Shaping a nanobody against RuvC

The starting design is a 118-residue nanobody that sits mainly against helices and strands of the bacterial crossover junction endodeoxyribonuclease RuvC, holding on chiefly through CDR2 and CDR3. All structures and binding effects here are computed, and only experiments could confirm them.

Target sequence: MRVVGMDLGSYQSGYGIVEKNGHNVFCVTFGEINLPRYKPLQKRLYIFYEKMEEIIKSYNPDEVAIEDLYLSLNVKTAFTLGQIRGVATLLAEKFGLPVFAYSPLEVKKAVVGYGLAQKEQVKAMIKRLLNLKELPTQNAADALAVALCHLNYLRI

Starting binder sequence: QVQLQESGGGLVQAGGSLRLSCAASGSIISSNPNGWYRQAPGKEREFVAAIFLKGLTNYADSVKGRFTISRDNAKNTVYLQMNSLKPEDTAVYYCAVFPLGPGGLDYWGQGTQVTVSS

Predicted complex (target, then binder):
Amino acid sequence: MRVVGMDLGSYQSGYGIVEKNGHNVFCVTFGEINLPRYKPLQKRLYIFYEKMEEIIKSYNPDEVAIEDLYLSLNVKTAFTLGQIRGVATLLAEKFGLPVFAYSPLEVKKAVVGYGLAQKEQVKAMIKRLLNLKELPTQNAADALAVALCHLNYLRI
Amino acid sequence: QVQLQESGGGLVQAGGSLRLSCAASGSIISSNPNGWYRQAPGKEREFVAAIFLKGLTNYADSVKGRFTISRDNAKNTVYLQMNSLKPEDTAVYYCAVFPLGPGGLDYWGQGTQVTVSS
């Protein structure tokens, strides 16, 4: 079972791909999708679509896991993230990939067992437990954490 | 004061098996992610295996399929079952615990020697 986790952002999204075999997990890849800050939203959505499609074609994940929106975001950011999530969900459907969503608290509890963990703790733990050769960016670490959270809920 | 105590190392012929144990008092092993690392003479300490808080595991490619990490929460103990041992597995093996929460420092055991003869 190969899962692509996504931490969606208005200009920088993280992705992380983790594979599970029984109880064993390993990192396939991770990175970021960077969108040009001075381009209009419709152009940014198209660029996001192209980059996510390339990731799906290159790594052939079985499922998509996304971190849910937290309601404390400002209205403009929430609308933008909702549109980016809509593109991600549409693309997942194009490839026949089921999509699962997890709250930020669920994601933190799955990795560190504590919902109030700091971002630095999550990043450090991800590097240790997946044996990453270098410290990932915060967005990539959060995306890997989303993928691991999803794999904790699998009942295979 | 909680301390990690490794045991189960020793000399074994290639193809043999050993089971390493790492115990602590209290709940530090049962309440945190754990790992095993090893260090051969003249080399850097390298990752061997990790067990996540909820029981997912990760292994170095060199040991995958031969080594198994497990945890007994009731005994506050983590294990490394090492099968099909090779001379290149010769190293000092260290137990590690990665505490959750802000400002926590990693705990490391003193290490146990594993020597695999041909």

Numbering is sequential along each chain. In the binder's CDR2, Phe52 and Leu56 rest on a largely nonpolar surface, while Thr57 pairs its backbone with target His23 and Val25. Binder Pro33, Ala50 and Phe98 gather around target Leu129, and binder Asp106 forms a salt bridge with target Arg128. Each step mutates the reference, meaning the best binder so far.

Binder Leu56 nestles among target Lys20, His23, Val25, Leu151 and Asn152. Is Leu56 to Ile likely to hurt the interaction? Yes, the prediction is far worse, and the mutation is dropped. No reliable binding pose emerges. Isoleucine is the same size but branches nearer the backbone, so this site probably selects for shape.

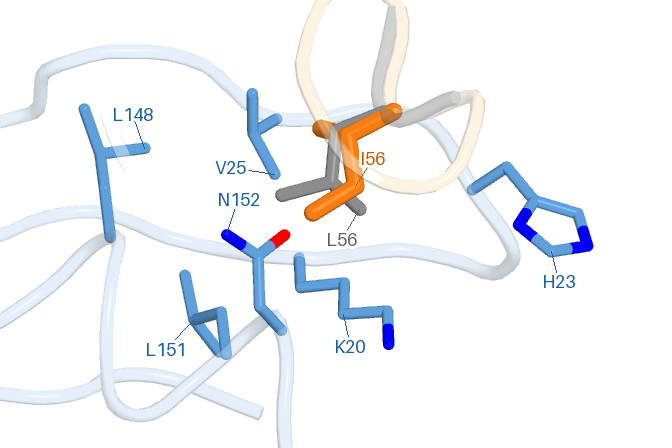
Leu56 to Ile is overlaid on the earlier pose, with the old side chain gray, the new one orange and target residues, including Val25 and Leu151, blue. Throughout, dashed lines are the polar contacts of just the one model drawn; the text counts only contacts that most of the models share.

Binder Phe52 touches target Val25, Leu129, Leu130 and Leu148, and binder Thr57 hydrogen-bonds to target His23 and Val25. Before Phe52 to Leu and Thr57 to Arg go on the order sheet, do they hurt binding? Yes, predicted binding suffers, so the reference stands. Arg57 keeps the backbone pairing, but Leu52 reaches only target Leu129 and Leu148. Leucine may underfill the site, though either mutation could be responsible.

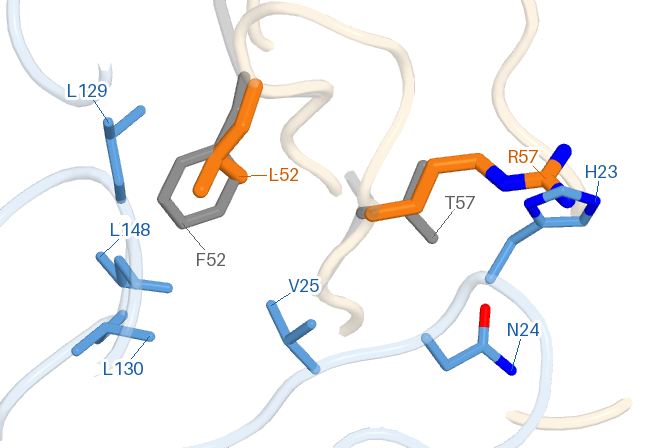
Phe52 to Leu and Thr57 to Arg appear with target His23, Val25, Leu129 and Leu148.

Binder Leu53 grazes target Gly113, binder Leu100 rests on target Val112, and the backbone of binder Gly101 bonds to target Gln121. Would binding be better or worse after Leu53 to Val, Leu100 to Val and Gly101 to Ser? Better, by prediction, and this becomes the reference. Val53 meets target Val112 and Gly113, while Ser101 brushes target Tyr114. Val100 keeps target Val112 and takes over the Gln121 hydrogen bond. The shorter valines may let the loops settle closer, but no single mutation is isolated.

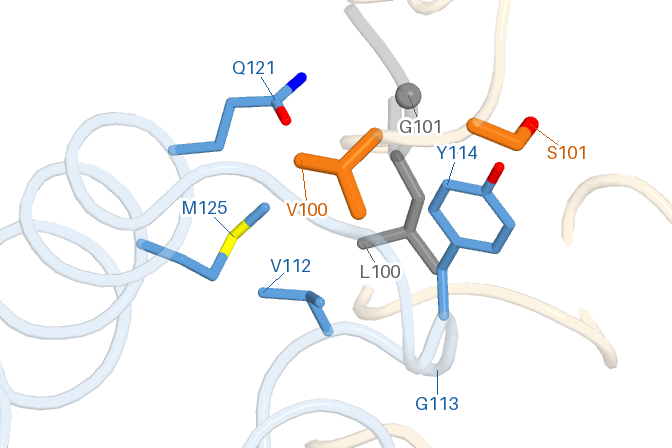
Leu100 to Val and Gly101 to Ser appear with target Val112, Tyr114 and Gln121.

Binder Phe52 now lies against target Leu129, Leu130 and Leu148, with binder Leu56 still beside target Val25 and Leu151. How do Phe52 to Ile and Leu56 to Ile affect recognition? Modelled recognition suffers greatly, and neither is kept. The binder cannot be placed with confidence. Ile56 did this alone, so the share of Ile52 is unknown.

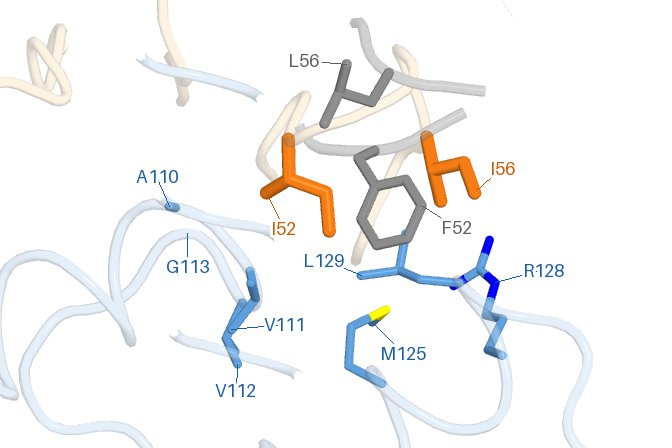
Phe52 to Ile and Leu56 to Ile are shown with target Val112, Met125 and Leu129.

Binder Lys54 leans on target Asn152. Does Lys54 to Gly do anything to binding at all? Not really, it is predicted to be about neutral, and the reference stays. Gly54 only skims that residue, and binder Val53 loses target Val112, suggesting that neither contact matters much.

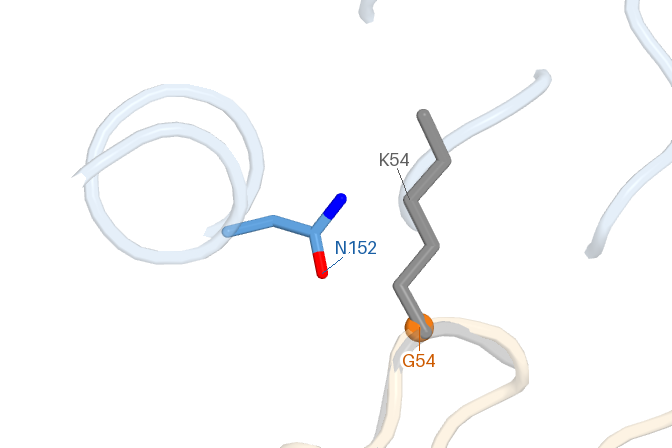
Lys54 to Gly is shown beside target Asn152.

Binder Phe52 covers the target leucines, binder Asn58 hydrogen-bonds to the backbone of target Leu129 and Leu130, and binder Pro102 grazes target Tyr114. Are Phe52 to Tyr, Asn58 to Arg and Pro102 to Met likely to hurt the interaction? Yes, severely in the model, and all are discarded. There is no dependable pose. A buried hydroxyl or the loss of asparagine's hydrogen bonds could be costly, but the causes cannot be separated.

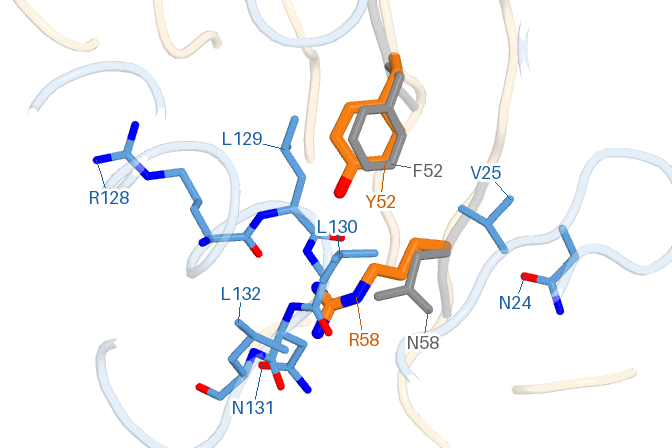
Phe52 to Tyr and Asn58 to Arg are overlaid on the earlier pose near target Leu129, Leu130 and Asn131.

Binder Lys54 still touches target Asn152, and binder Pro102 just reaches target Tyr114. Before anyone orders Lys54 to Gly with Pro102 to Glu, does the pair hurt binding? No, it is predicted to help, and it becomes the reference. Gly54 skims target Asn152, while Glu102 has no lasting partner. Since Gly54 alone was neutral, the gain seems to need Glu102, although the contacts do not explain why.

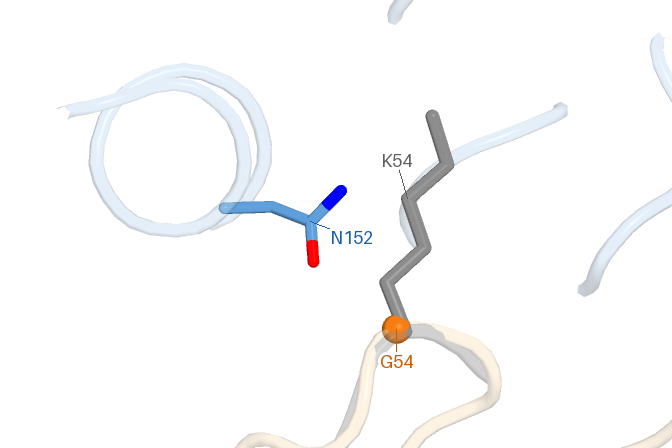
Lys54 to Gly is drawn with target Asn152.

In this reference, binder Ser101 rests against target Tyr114. Would the nanobody bind better or worse after Ser101 to Leu? Worse, according to the prediction, so serine stays. Leucine touches the same tyrosine and gains no new partner. Its bulk may suit the loop poorly, but the contacts give no clear reason.

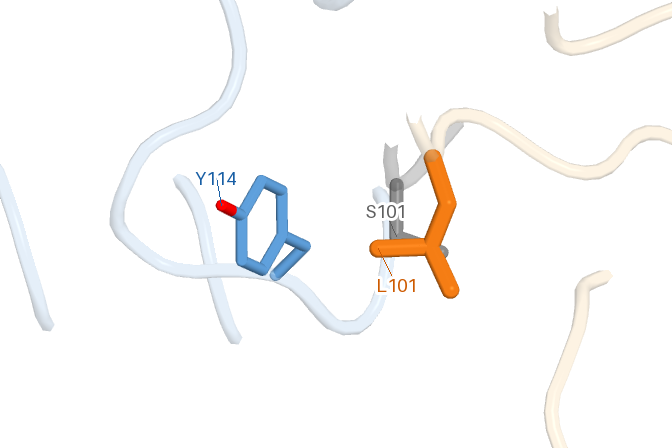
Ser101 to Leu appears beside target Tyr114.

Binder Leu56 fills its site by target Val25 and Leu151, and binder Phe98 spans target Met125, Arg128 and Leu129. What do Leu56 to His and Phe98 to Ile do to recognition? Predicted recognition falls sharply, and the reference holds. No convincing pose is found. Histidine is more polar than leucine and isoleucine lacks phenylalanine's broad face, so either could spoil the packing.

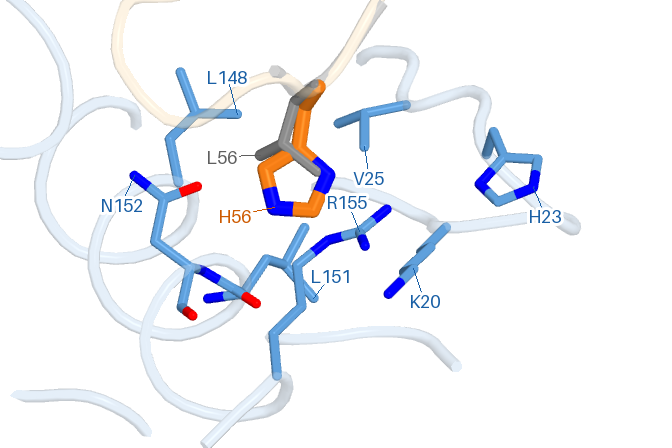
Leu56 to His is shown with target Lys20, Val25, Leu151 and Asn152.

Binder Phe52 contacts target Leu129 and Leu148, binder Thr57 pairs with target His23 and Val25, and binder Val100 meets target Val112, Ala117 and Gln121. Do Phe52 to Thr, Thr57 to Arg and Val100 to Leu change binding at all? Yes, they are expected to weaken it greatly, and none is retained. The pose becomes uncertain. Small, polar threonine seems a poor cover for leucines, though the other mutations may contribute.

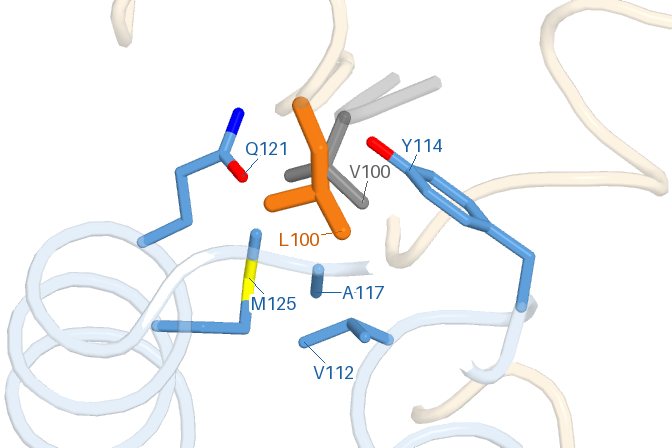
Val100 to Leu appears with target Val112, Ala117 and Gln121.

Binder Tyr59 lies against target Asn24. Is Tyr59 to Phe likely to harm the interaction? No, the computed interaction stays about the same, and tyrosine remains. Phenylalanine makes the same contact, which suggests the hydroxyl adds little.

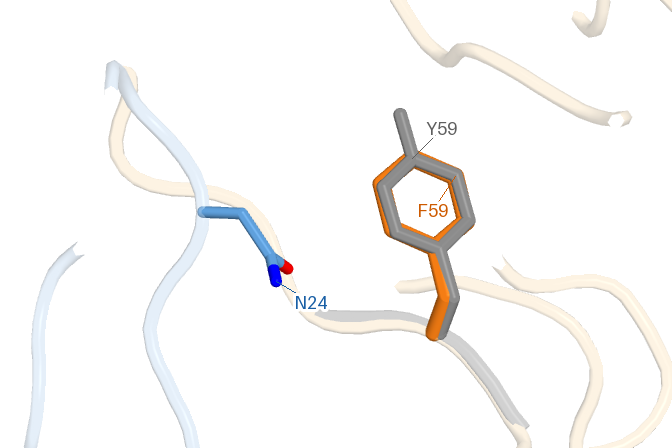
Tyr59 to Phe is shown beside target Asn24.

Binder Ala50 sits against target Leu129. Before Ala50 to Val is ordered, does it hurt binding? Yes, predicted binding suffers badly, so alanine stays. Valine still touches that leucine, but binder Pro33, Phe98 and Val100 lose their packing against target Val112, Leu129 and Gln121, respectively. The added bulk probably wedges the surfaces apart.

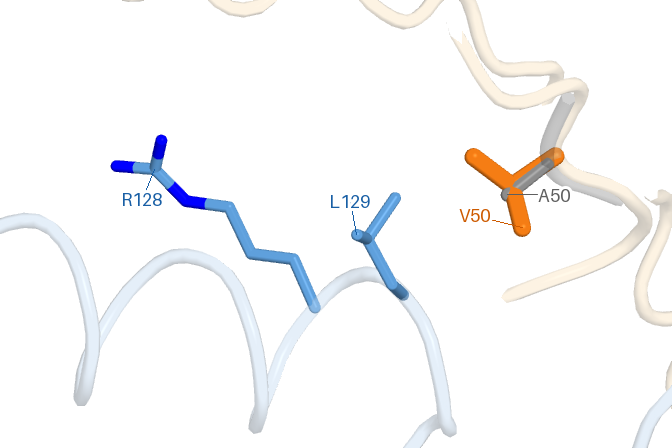
Ala50 to Val appears with target Arg128 and Leu129.

Binder Phe52 covers target Leu129 and Leu148, while binder Gly54 hardly reaches target Asn152. Would binding be better or worse after Phe52 to Arg and Gly54 to Thr? Far worse in the model, and both are set aside. No trustworthy pose remains. A charge among leucines is the likelier problem, although Thr54 is not tested alone.

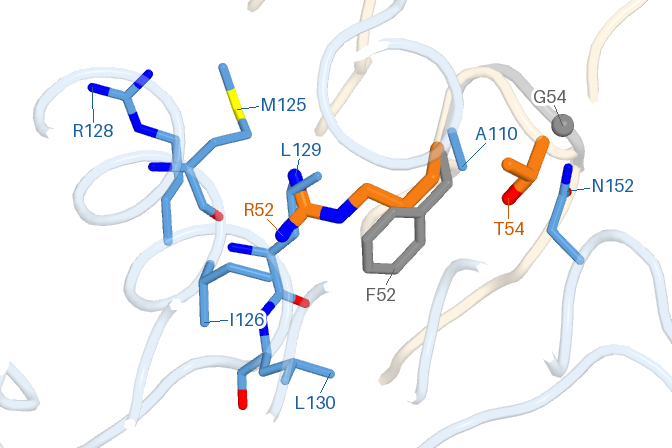
Phe52 to Arg and Gly54 to Thr are overlaid on the earlier pose near target Leu129, Leu130 and Asn152.

Binder Val100 fits against target Val112, Ala117 and Gln121, and binder Ser101 against target Tyr114. How do Val100 to Leu and Ser101 to Gly, which restore the starting residues, affect recognition? It is predicted to suffer, and the reference is unchanged. Gly101 regains its bond to target Gln121, but Leu100 only brushes target Gly115 and Leu116, and binder Phe98 loses target Met125. Leucine may be too long for valine's niche, though losing serine could also matter.

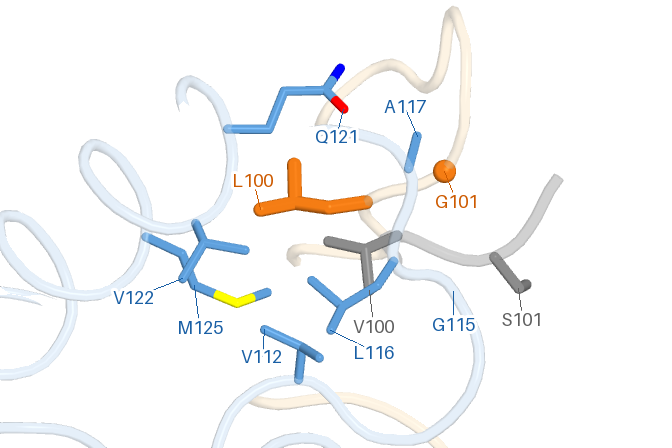
Val100 to Leu and Ser101 to Gly appear with target Val112, Gly115, Leu116 and Gln121.

Binder Pro99 has no persistent contact with the target. Does Pro99 to Val do anything to binding? Yes, it strengthens predicted binding and joins the reference. Val99 has no regular partner either, so the effect is presumably indirect. Removing proline's ring may let CDR3 adopt a more comfortable backbone shape.

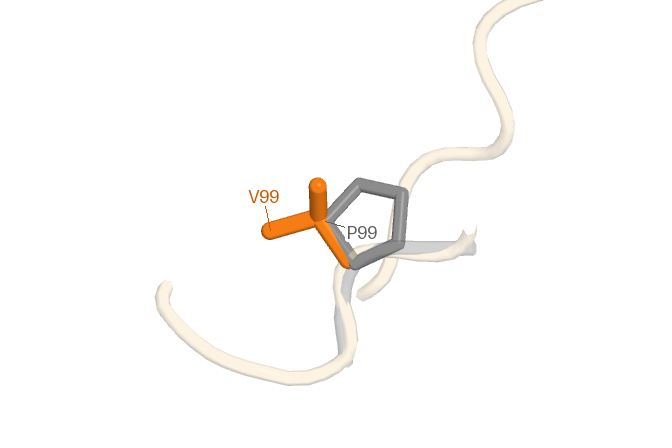
Pro99 to Val is shown with no target residue near enough to draw.

Binder Leu56 remains beside target Lys20, Val25 and Leu151, and binder Phe98 across target Met125, Arg128 and Leu129. Are Leu56 to Lys and Phe98 to Asp likely to hurt the interaction? Yes, the prediction is far worse, and neither is adopted. The binder finds no well-defined placement. Aspartate might seem a match for target Arg128, but burying charges in these largely nonpolar sites probably costs more than a salt bridge could repay.

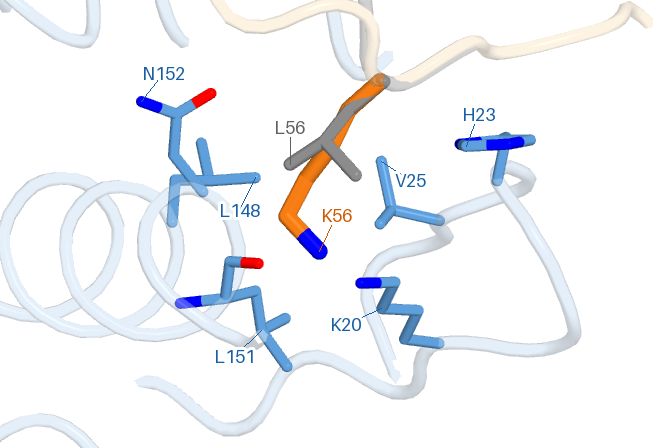
Leu56 to Lys is overlaid on the earlier pose among target Lys20, Val25 and Leu151.

The best design overall carries Leu53 to Val, Lys54 to Gly, Pro99 to Val, Leu100 to Val, Gly101 to Ser and Pro102 to Glu. It is predicted to be far better than the start, with a confidently modelled interface.

Final binder sequence: QVQLQESGGGLVQAGGSLRLSCAASGSIISSNPNGWYRQAPGKEREFVAAIFVGGLTNYADSVKGRFTISRDNAKNTVYLQMNSLKPEDTAVYYCAVFVVSEGGLDYWGQGTQVTVSS

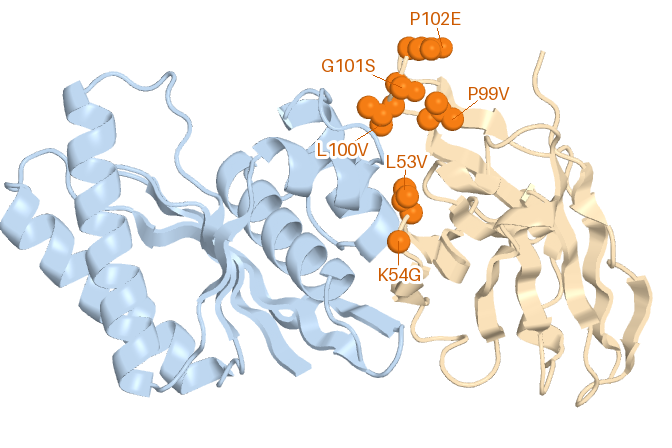
The final complex shows the target in pale blue and the binder in pale orange, with side chains that differ from the start as orange spheres.

The predictions favor a closely fitted nonpolar core around target Leu129, built from binder Pro33, a small Ala50 and aromatic Phe52 and Phe98, with binder Leu56 against target Val25 and Leu151. The evidence for the two phenylalanines comes only from combined mutations. Around this core, the best design retains the hydrogen bonds of binder Thr57 and Asn58 to the target backbone, and the salt bridge from binder Asp106 to target Arg128. Binder position 59 accepts tyrosine or phenylalanine, and position 54 needs no side chain.

Every predicted gain involves the binder's CDR3, where the favored combination is valine at 99 and 100, a small serine at 101 and glutamate at 102. The predictions argue against extra bulk at binder positions 50 and 101, against altered branching at 56 and, less directly, against polar or charged replacements at 52, 56 and 98.